Client: My target is an HD domain-containing protein from Bacillales: MFPDEEAMDDIIYVASVFHDVTKGIEPYQETGSVLVKSLLKDECSQEQLEFISDIIALHNIRNHEELPYYIKLVQDADMLDHFGTMEIWMKFLNSAHGEEHVLEAVQFWESEEYNSYLKKSRGQLNYDRSKSIFDAKLKFEQQFQERFKAECNGEVDFN

The starting design is a 63-residue minibinder: MSSPLVKKAREKFKEVMKILVELAKEDDDEDAKKYVRYLFINLIKFDIGTHQMISIYRYLLYN

Backbone model:
């Protein structure tokens, strides 16, 4: 069998590894793009490095400009990775850092802020296939959220 | 097996994250403390998040 990854697969993988590396040093898509050029200049071709850095620089840019397909795919993949089981895990991790009571997660999921975040996120997806994945991930989240709330209220038996 | 580029990139990411954590800890203000938390979350998420992101990307590309 030929190698498991095409040249583009490696580029997307590396960009995914570094896409948030400088989060907190704003604007992080730009600082991350610069950092990766320095870190990897001797580890790949200049052509590969330009692809990697461009993906990082544009991965979170929502504008009217036409973007290459692989950047639009990365944008959707990055967005989608914030939902489903990852949303649940990240919510509890962020709650722990914010010293929030467990029931505040339930209040957040029922909040207008969260509902607006869901609508905005879905609307920003580039492809209908991405929106279908979003809906499936959100259906699981809602099932979890309903069960979590019920257990917090003392319910024990679920068929 | 992972390509040499992928393997080296993962190594350099971990090295950079360690350096950024140490640099952020040298500053004692509230913004530096928030930055250390971002770095910690990024390091914890990086491996699982990368695999999931790539899986989604490939699914979207080929389906």
């Amino acid at each position: 069998m030929f190698p498991d990854e095409e040249a583009m697969d490696d580029i997307i993988y590396v960009a995914s590894v570094f896409h948030d590396v400088t989060k907190g040093i704003e604007p992080y898509q730009e600082t991350g793009s610069v950092l990766v050029k320095s870190l990897l200049k001797d580890e790949c071709s200049q052509e590969q490095l330009e692809f990697i850095s461009d993906i990082i620089a544009l991965h979170n840019i929502r504008n009217h400009e036409e973007l290459p397909y692989y950047i639009k795919l990365v944008q959707d993949a990055d967005m989608l990775d914030h939902f489903g089981t990852m949303e649940i895990w990240m919510k509890f991790l962020n709650s722990a850092h914010g010293e929030e009571h467990v029931l505040e997660a339930v209040q957040f999921w029922e909040s207008e802020e969260y509902n607006s975040y869901l609508k905005k996120s879905r609307g920003q997806l580039n492809y209908d296939r991405s929106k279908s994945i979003f809906d499936a991930k959100l259906k699981f989240e809602q099932q979890f959220q309903e069960r979590f709330k019920a257990e917090c209220n003392g319910e024990v038996d679920f068929n | 097996m992972s390509s040499p580029l992928v393997k080296k990139a993962r190594e350099k990411f971990k090295e950079v994250m360690k350096i950024l954590v140490e640099l952020a800890k040298e500053d004692d203000d509230e913004d530096a403390k928030k930055y250390v938390r971002y770095l910690f979350i990024n390091l914890i998420k990086f491996d699982i998040g990368t695999h999931q992101m790539i899986s989604i990307y490939r699914y979207l590309l080929y389906n």

What is the site like?

Consultant: It is mostly helical. Binder helix 1 covers target Tyr13, Val14, Val17, Phe18, Val21 and Leu39. Helix 2 spans the target loop at Lys23 to Ile25 and the helix bearing Trp89 to His97. Helix 3 lies against target Ile12, Leu73, Ala77 and Ile133. Target acids, including Asp10, Glu43 and Asp81, border these nonpolar patches. All structures and binding effects here are computed, not measured.

Client: What happens with binder substitutions Asp31 to Glu and Gln52 to Asn?

Consultant: The pair is predicted to be beneficial and becomes the template, the design we build on. In helix 3, Asn52 keeps the hydrogen bond to target Asp81 and now also packs against it. Position 31 has no lasting contact either way, so the shorter amide may matter more, though neither substitution is isolated.

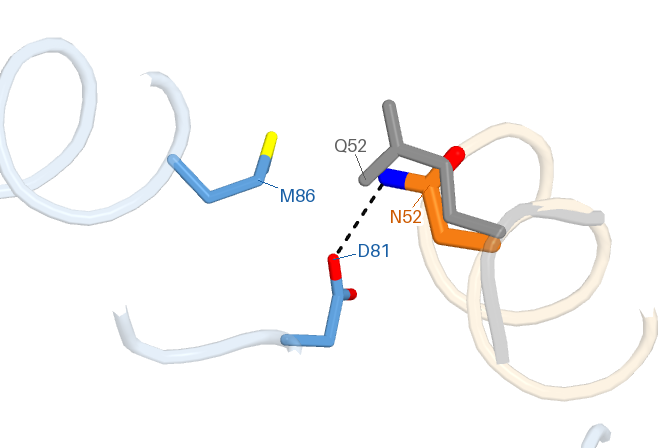
Gln52 to Asn near target Asp81 and Met86, with the old side chain gray, the new one orange and target residues blue. Only one of the repeated predictions is pictured each time, with dashes for its possible hydrogen bonds; some don't hold up in repeat predictions, and the text doesn't count them.

Client: And Lys12 to Phe, Phe13 to Met and Tyr57 to Met?

Consultant: This step is predicted to be strongly deleterious, so the template stays. No reliable pose emerges. In the template, Phe13 rests on target Val17, Phe18 and Val21, and Tyr57 on target Ile12, Tyr70, Leu73 and Val74. Flexible methionines may fill these patches less well than rings.

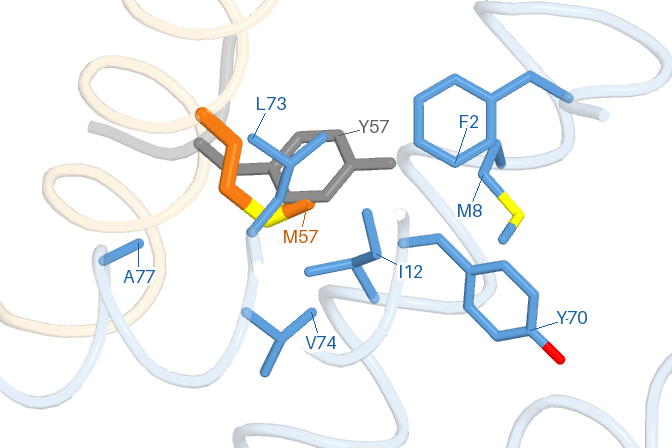
Tyr57 to Met among target Ile12, Tyr70, Leu73 and Val74.

Client: What about Arg10 to His, Ile41 to Lys and Thr50 to Ile?

Consultant: A large deleterious effect is predicted. His10 preserves the hydrogen bond to target Tyr13, but Ile50 loses touch with that ring. In helix 2, Lys41 keeps target Leu93 and loses Met90; a charge probably suits that nonpolar surface poorly.

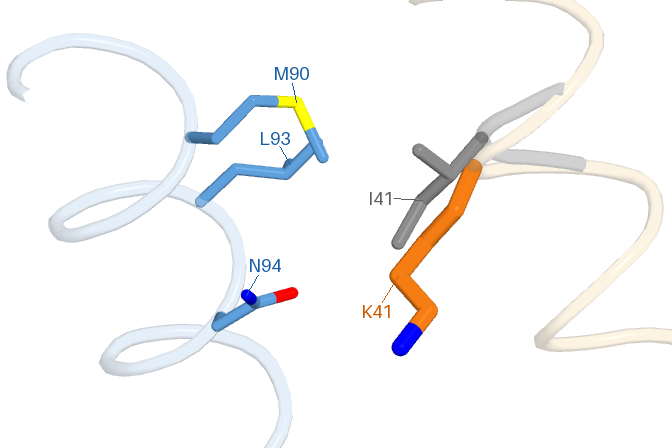
Ile41 to Lys beside target Met90, Leu93 and Asn94.

Client: Suppose we take Arg10 to Lys, Thr50 to Val and Tyr59 to Phe?

Consultant: That is predicted to be neutral and is not carried forward. Lys10 still hydrogen-bonds to target Tyr13. Val50, shaped much like threonine, adds target Ser16, while Phe59 keeps target Ile133 but loses Arg129. These may be small changes or offsetting ones.

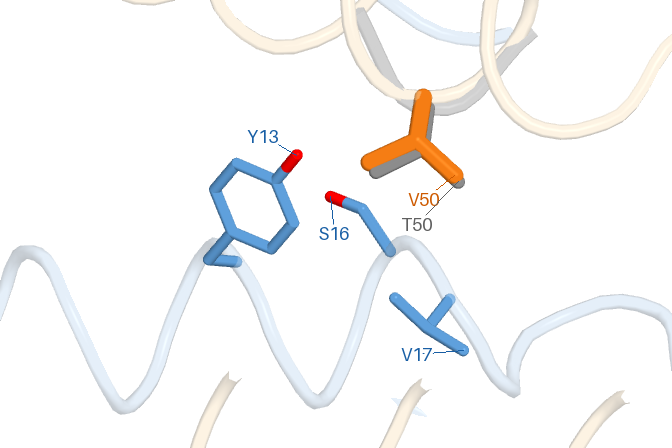
Thr50 to Val beside target Tyr13, Ser16 and Val17.

Client: How do Ala9 to Val, Ile56 to Met and Arg58 to His fare?

Consultant: They are predicted to be severely deleterious. The binder cannot be placed with confidence, leaving only the old contacts as clues. Valine may crowd target Val14, methionine may fit poorly against target Ala77, Leu80 and Asp81, and histidine is unlikely to preserve Arg58's salt bridge to target Asp9.

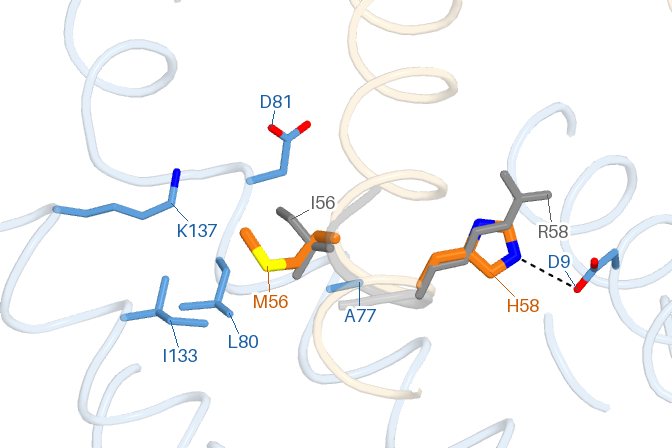
Ile56 to Met and Arg58 to His, with target Asp9, Ala77, Leu80 and Asp81.

Client: What of Arg37 to Ala, Ile41 to Pro and Ile48 to Leu?

Consultant: The prediction is strongly deleterious. Ala37 only grazes target His97, where arginine packs, Pro41 loses target Met90, and Leu48 gives up a marginal contact with target Met86. Proline may also distort helix 2, which would fit binder Ile44 coming away from target Trp89.

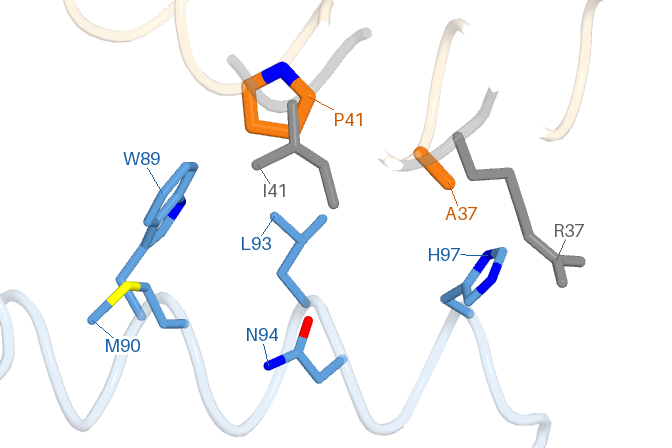
Ile41 to Pro and Arg37 to Ala, with target Met90, Leu93 and His97.

Client: And Tyr38 to Asn, Lys45 to Asn and Tyr59 to Phe?

Consultant: Together they are predicted to be highly deleterious. Asn38 loses the ring's contact with target Lys23. Asn45 trades packing against target Met86 and Trp89 for a hydrogen bond to Trp89 and contact with Met90. Since Phe59 also appears in the neutral step, the shortened helix 2 side chains are the likelier cause.

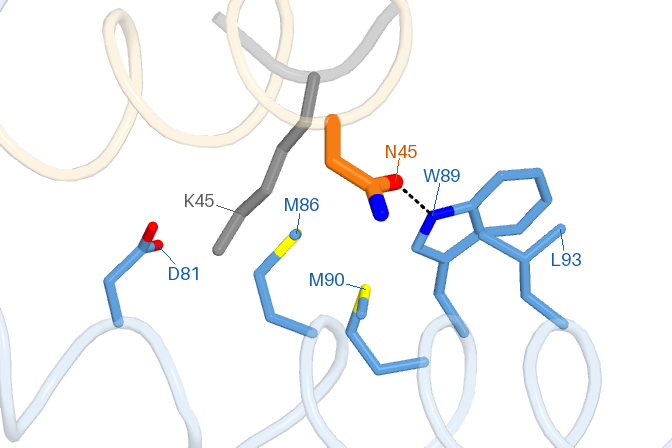
Lys45 to Asn near target Met86, Trp89 and Met90.

Client: What comes of Val6 to Ala, Lys12 to Leu and Arg37 to Tyr?

Consultant: This step is predicted to be beneficial, and all three enter the template. Tyr37 still lies against target His97 and adds hydrogen bonds to the Asn94 side chain and the backbone of Leu93 and Asn94. In helix 1, Leu12 keeps target Leu39 while losing Glu43, and Ala6 keeps target Tyr13 while losing Asp10. Tyrosine's combination of ring and hydroxyl plausibly helps, but the credit cannot be divided.

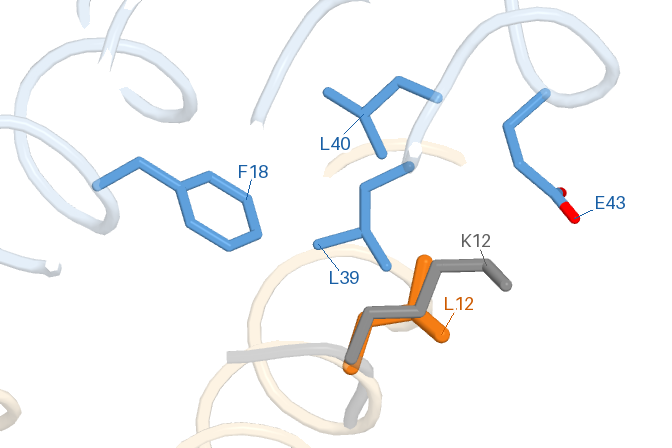
Lys12 to Leu near target Phe18, Leu39 and Glu43.

Client: How about Leu20 to Met, Tyr35 to Phe, Asn42 to Gln and Thr50 to Val?

Consultant: The set is predicted to be beneficial and is carried forward. Met20 settles against target Val21, which leucine only brushes. Phe35 adds target Lys23 to Gly24 and Ile25, Gln42 keeps the hydrogen bond to the target Asp20 backbone, and Val50 adds target Ser16. Closer packing at several places may add up.

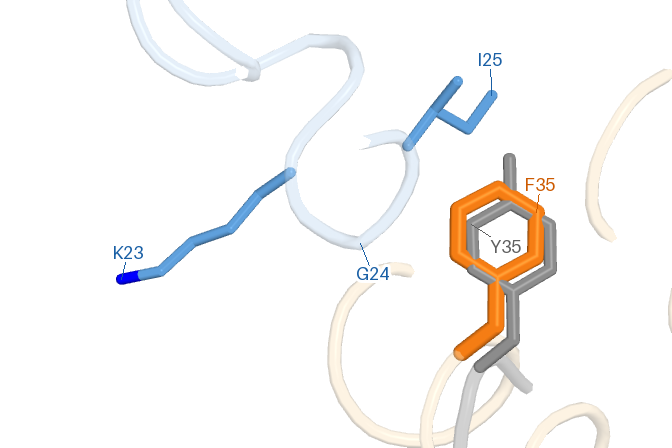
Tyr35 to Phe beside target Lys23, Gly24 and Ile25.

Client: Then Gln42 to Asn, Ile44 to Val, Tyr57 to Arg and Leu61 to Met?

Consultant: These are predicted to be strongly deleterious. Arg57 forms a salt bridge with target Asp9 but loses Tyr70 and Val74. Met61 leaves target Tyr69 and Leu73 for Glu5, Val44 loses target Leu93, and Asn42 keeps its contacts. The new charge pair apparently cannot repay the lost nonpolar packing.

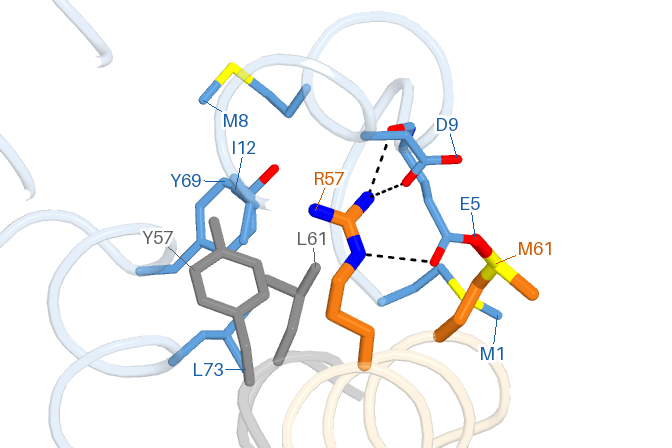
Tyr57 to Arg and Leu61 to Met near target Glu5, Asp9, Tyr69 and Leu73, with the old binder overlaid on the new pose.

Client: What do Ala6 to Lys, Arg10 to Val and Leu12 to Phe do?

Consultant: Their predicted effect is deleterious. Lys6 gains salt bridges to target Asp9 and Asp10, and Phe12 adds target Leu40 and Glu43. However, Val10 cannot hydrogen-bond to target Tyr13, and binder Ala9 loses target Phe18. Surface salt bridges often contribute little, so the losses may dominate.

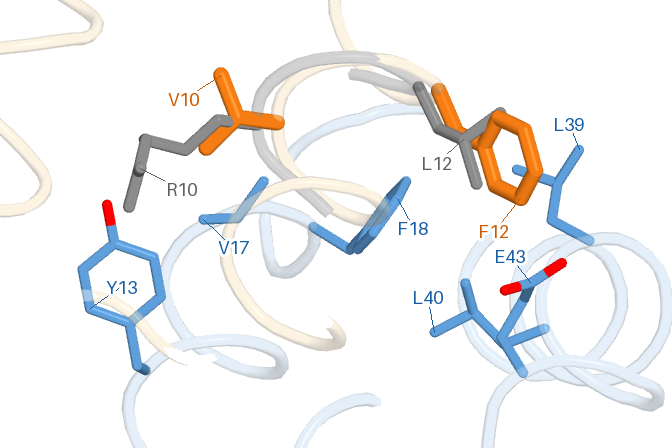
Leu12 to Phe and Arg10 to Val, with target Tyr13, Leu39, Leu40 and Glu43.

Client: And Phe13 to Asp, Lys33 to Tyr, Gly49 to Ala and Ile56 to Leu?

Consultant: That combination is predicted to be severely deleterious. There is no trustworthy pose to inspect, but aspartate facing target Val17, Phe18 and Val21 is a likely cost, since burying a charge is unfavorable. Positions 49 and 56, both near target Asp81, could contribute; Lys33 has no stable contact to lose.

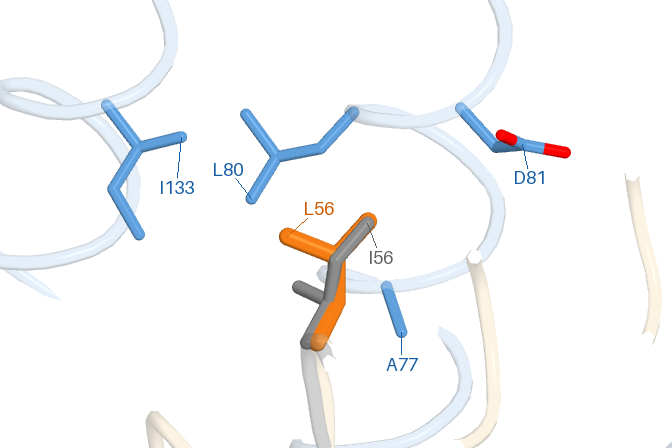
Ile56 to Leu near target Ala77, Leu80, Asp81 and Ile133.

Client: What about Tyr37 to Asn, Gln42 to Asn and Met53 to Leu?

Consultant: A strongly deleterious result is predicted. Asn37 hydrogen-bonds to target His97 but gives up the bonds to Leu93 and Asn94, and Asn42 now hardly reaches target Asp20. Leu53 exchanges target His19 for Ala77. Each side chain is shorter, so reach may be the shared problem.

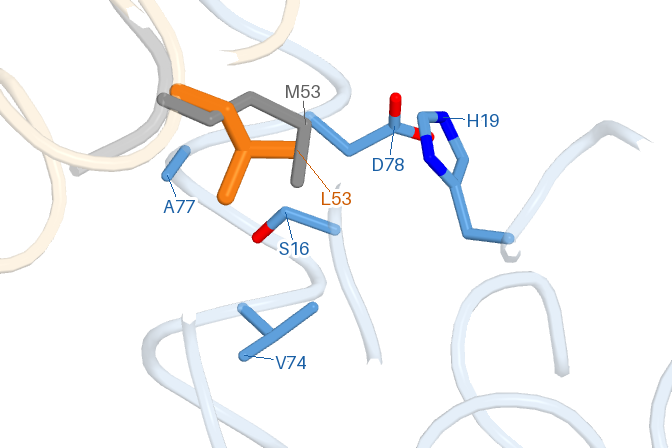
Met53 to Leu among target Ser16, His19, Ala77 and Asp78.

Client: Suppose we take Ser2 to His, Ala6 to Ser and Leu39 to Ala?

Consultant: This is predicted to be beneficial, giving a new template. Ser6 stays against target Tyr13, and its hydroxyl offers a plausible gain by hydrogen-bonding to Asp10. Binder His2 and Ala39 make no persistent contact. Elsewhere, Met20 gains target Leu35, Phe35 trades target Lys23 and Gly24 for Thr22, and Ile41 loses target Leu93, so repacking may also matter.

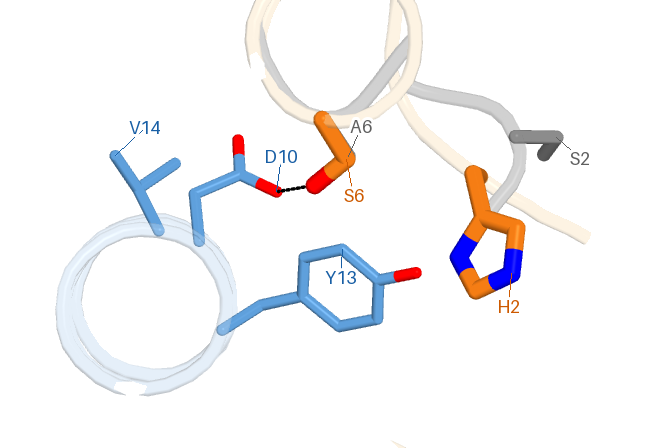
Ala6 to Ser and Ser2 to His, with target Asp10, Tyr13 and Val14.

Client: How do Leu5 to Asn, Arg10 to Trp and Phe35 to Gly fare?

Consultant: They are predicted to be highly deleterious. Asn5 loses target Val14, Glu43 and Cys44, and Gly35 loses target Thr22 and Ile25. Trp10 retains a hydrogen bond to target Tyr13, so I suspect the removal of two hydrophobic anchors.

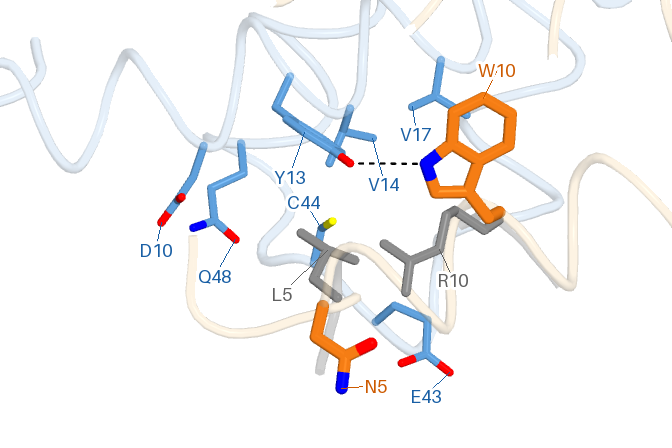
Leu5 to Asn and Arg10 to Trp, with target Tyr13, Val14, Glu43 and Cys44.

Client: And Ala9 to Lys, Phe35 to Leu and Ile56 to Val?

Consultant: The step is predicted to be strongly deleterious. Lys9 loses target Phe18 and extends to Glu43 and Cys44, perhaps displacing binder Leu5, which loses target Val14 and Cys44. Leu35 touches only target Gly24, and the smaller Val56 no longer reaches target Leu80 or Asp81.

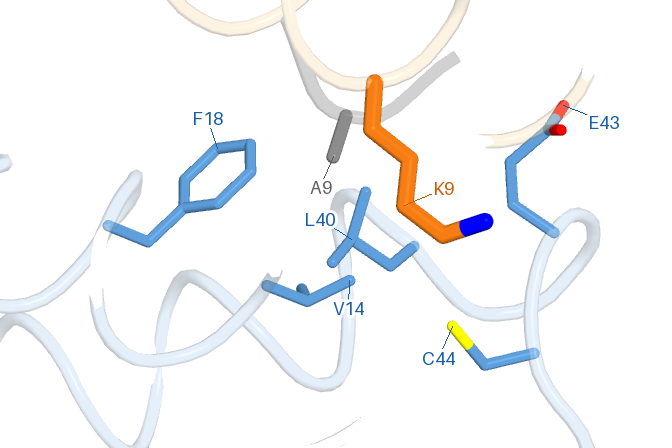
Ala9 to Lys near target Val14, Phe18, Glu43 and Cys44.

Client: What happens with Ile54 to Val and Tyr57 to Leu?

Consultant: The prediction is deleterious. Leu57 keeps target Leu73 and gains Asp76, but loses Ile12, Tyr70 and Val74. Val54 moves from target Tyr13 toward Leu73, Val74 and Ala77. Helix 3 seems to resettle around the smaller side chains without making up for them.

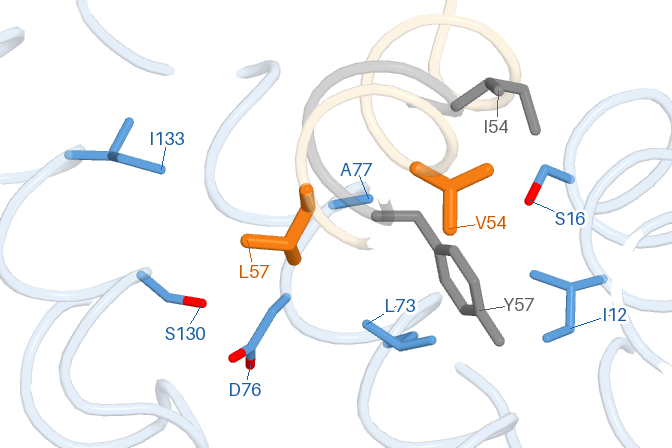
Tyr57 to Leu and Ile54 to Val, with target Ile12, Leu73, Asp76 and Ala77.

Client: What of His2 to Asp, Tyr37 to Ser, Met53 to Asn and Asn63 to Tyr?

Consultant: These are predicted to be severely deleterious. Ser37 loses the hydrogen bonds to target Leu93 and Asn94, while Asn53 leaves target Ser16, His19 and Asp78 for Ala77 and Asp81. Position 2 stays out of contact, and a bond from the Tyr63 backbone to target Arg129 apparently cannot compensate.

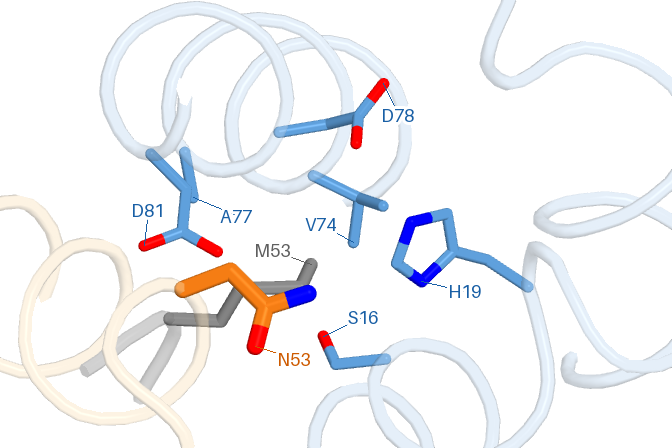
Met53 to Asn among target Ser16, His19, Asp78 and Asp81.

Client: Which design is best overall?

Consultant: The template completed by Ser2 to His, Ala6 to Ser and Leu39 to Ala. It also carries Leu12, Met20, Glu31, Phe35, Tyr37, Gln42, Val50 and Asn52. It is predicted to be far better than the start, with a confidently modelled interface.

Its sequence is: MHSPLSKKARELFKEVMKIMVELAKEDDDEEAKKFVYYAFIQLIKFDIGVHNMISIYRYLLYN

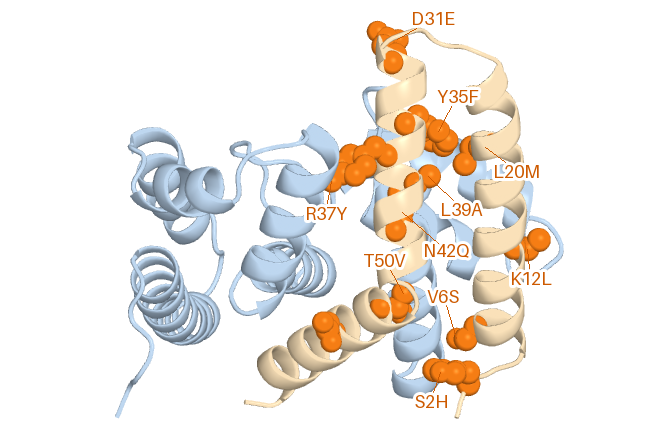
The whole final complex, with the target pale blue, the binder pale orange and side chains that differ from the start as orange spheres.

Client: So what does this target want from a binder?

Consultant: Because substitutions come in groups, single-position preferences are inferences. In helix 1, the predictions favor hydrophobic Leu5 and small Ala9 against target Val14, and aromatic Phe13 over target Val17, Phe18 and Val21. Beside these, they favor hydrogen-bond donors at binder positions 6 and 10, for target Asp10 and Tyr13.

In helix 2, they favor rings at 35 and 38 against the target loop, Tyr37 bonding to target Leu93 and Asn94, and Gln42 reaching target Asp20. Ile41, Ile44 and the long Lys45 cover the surface around target Trp89 and Met90. In helix 3, they favor Asn52 at target Asp81, Met53 reaching target His19, Ile56 against target Leu80 and Tyr57 spanning target Ile12, Tyr70 and Val74.

They weigh against charges at binder positions 9, 13, 41 and 57, proline within helix 2, shortened anchors, and giving up nonpolar packing to gain a salt bridge.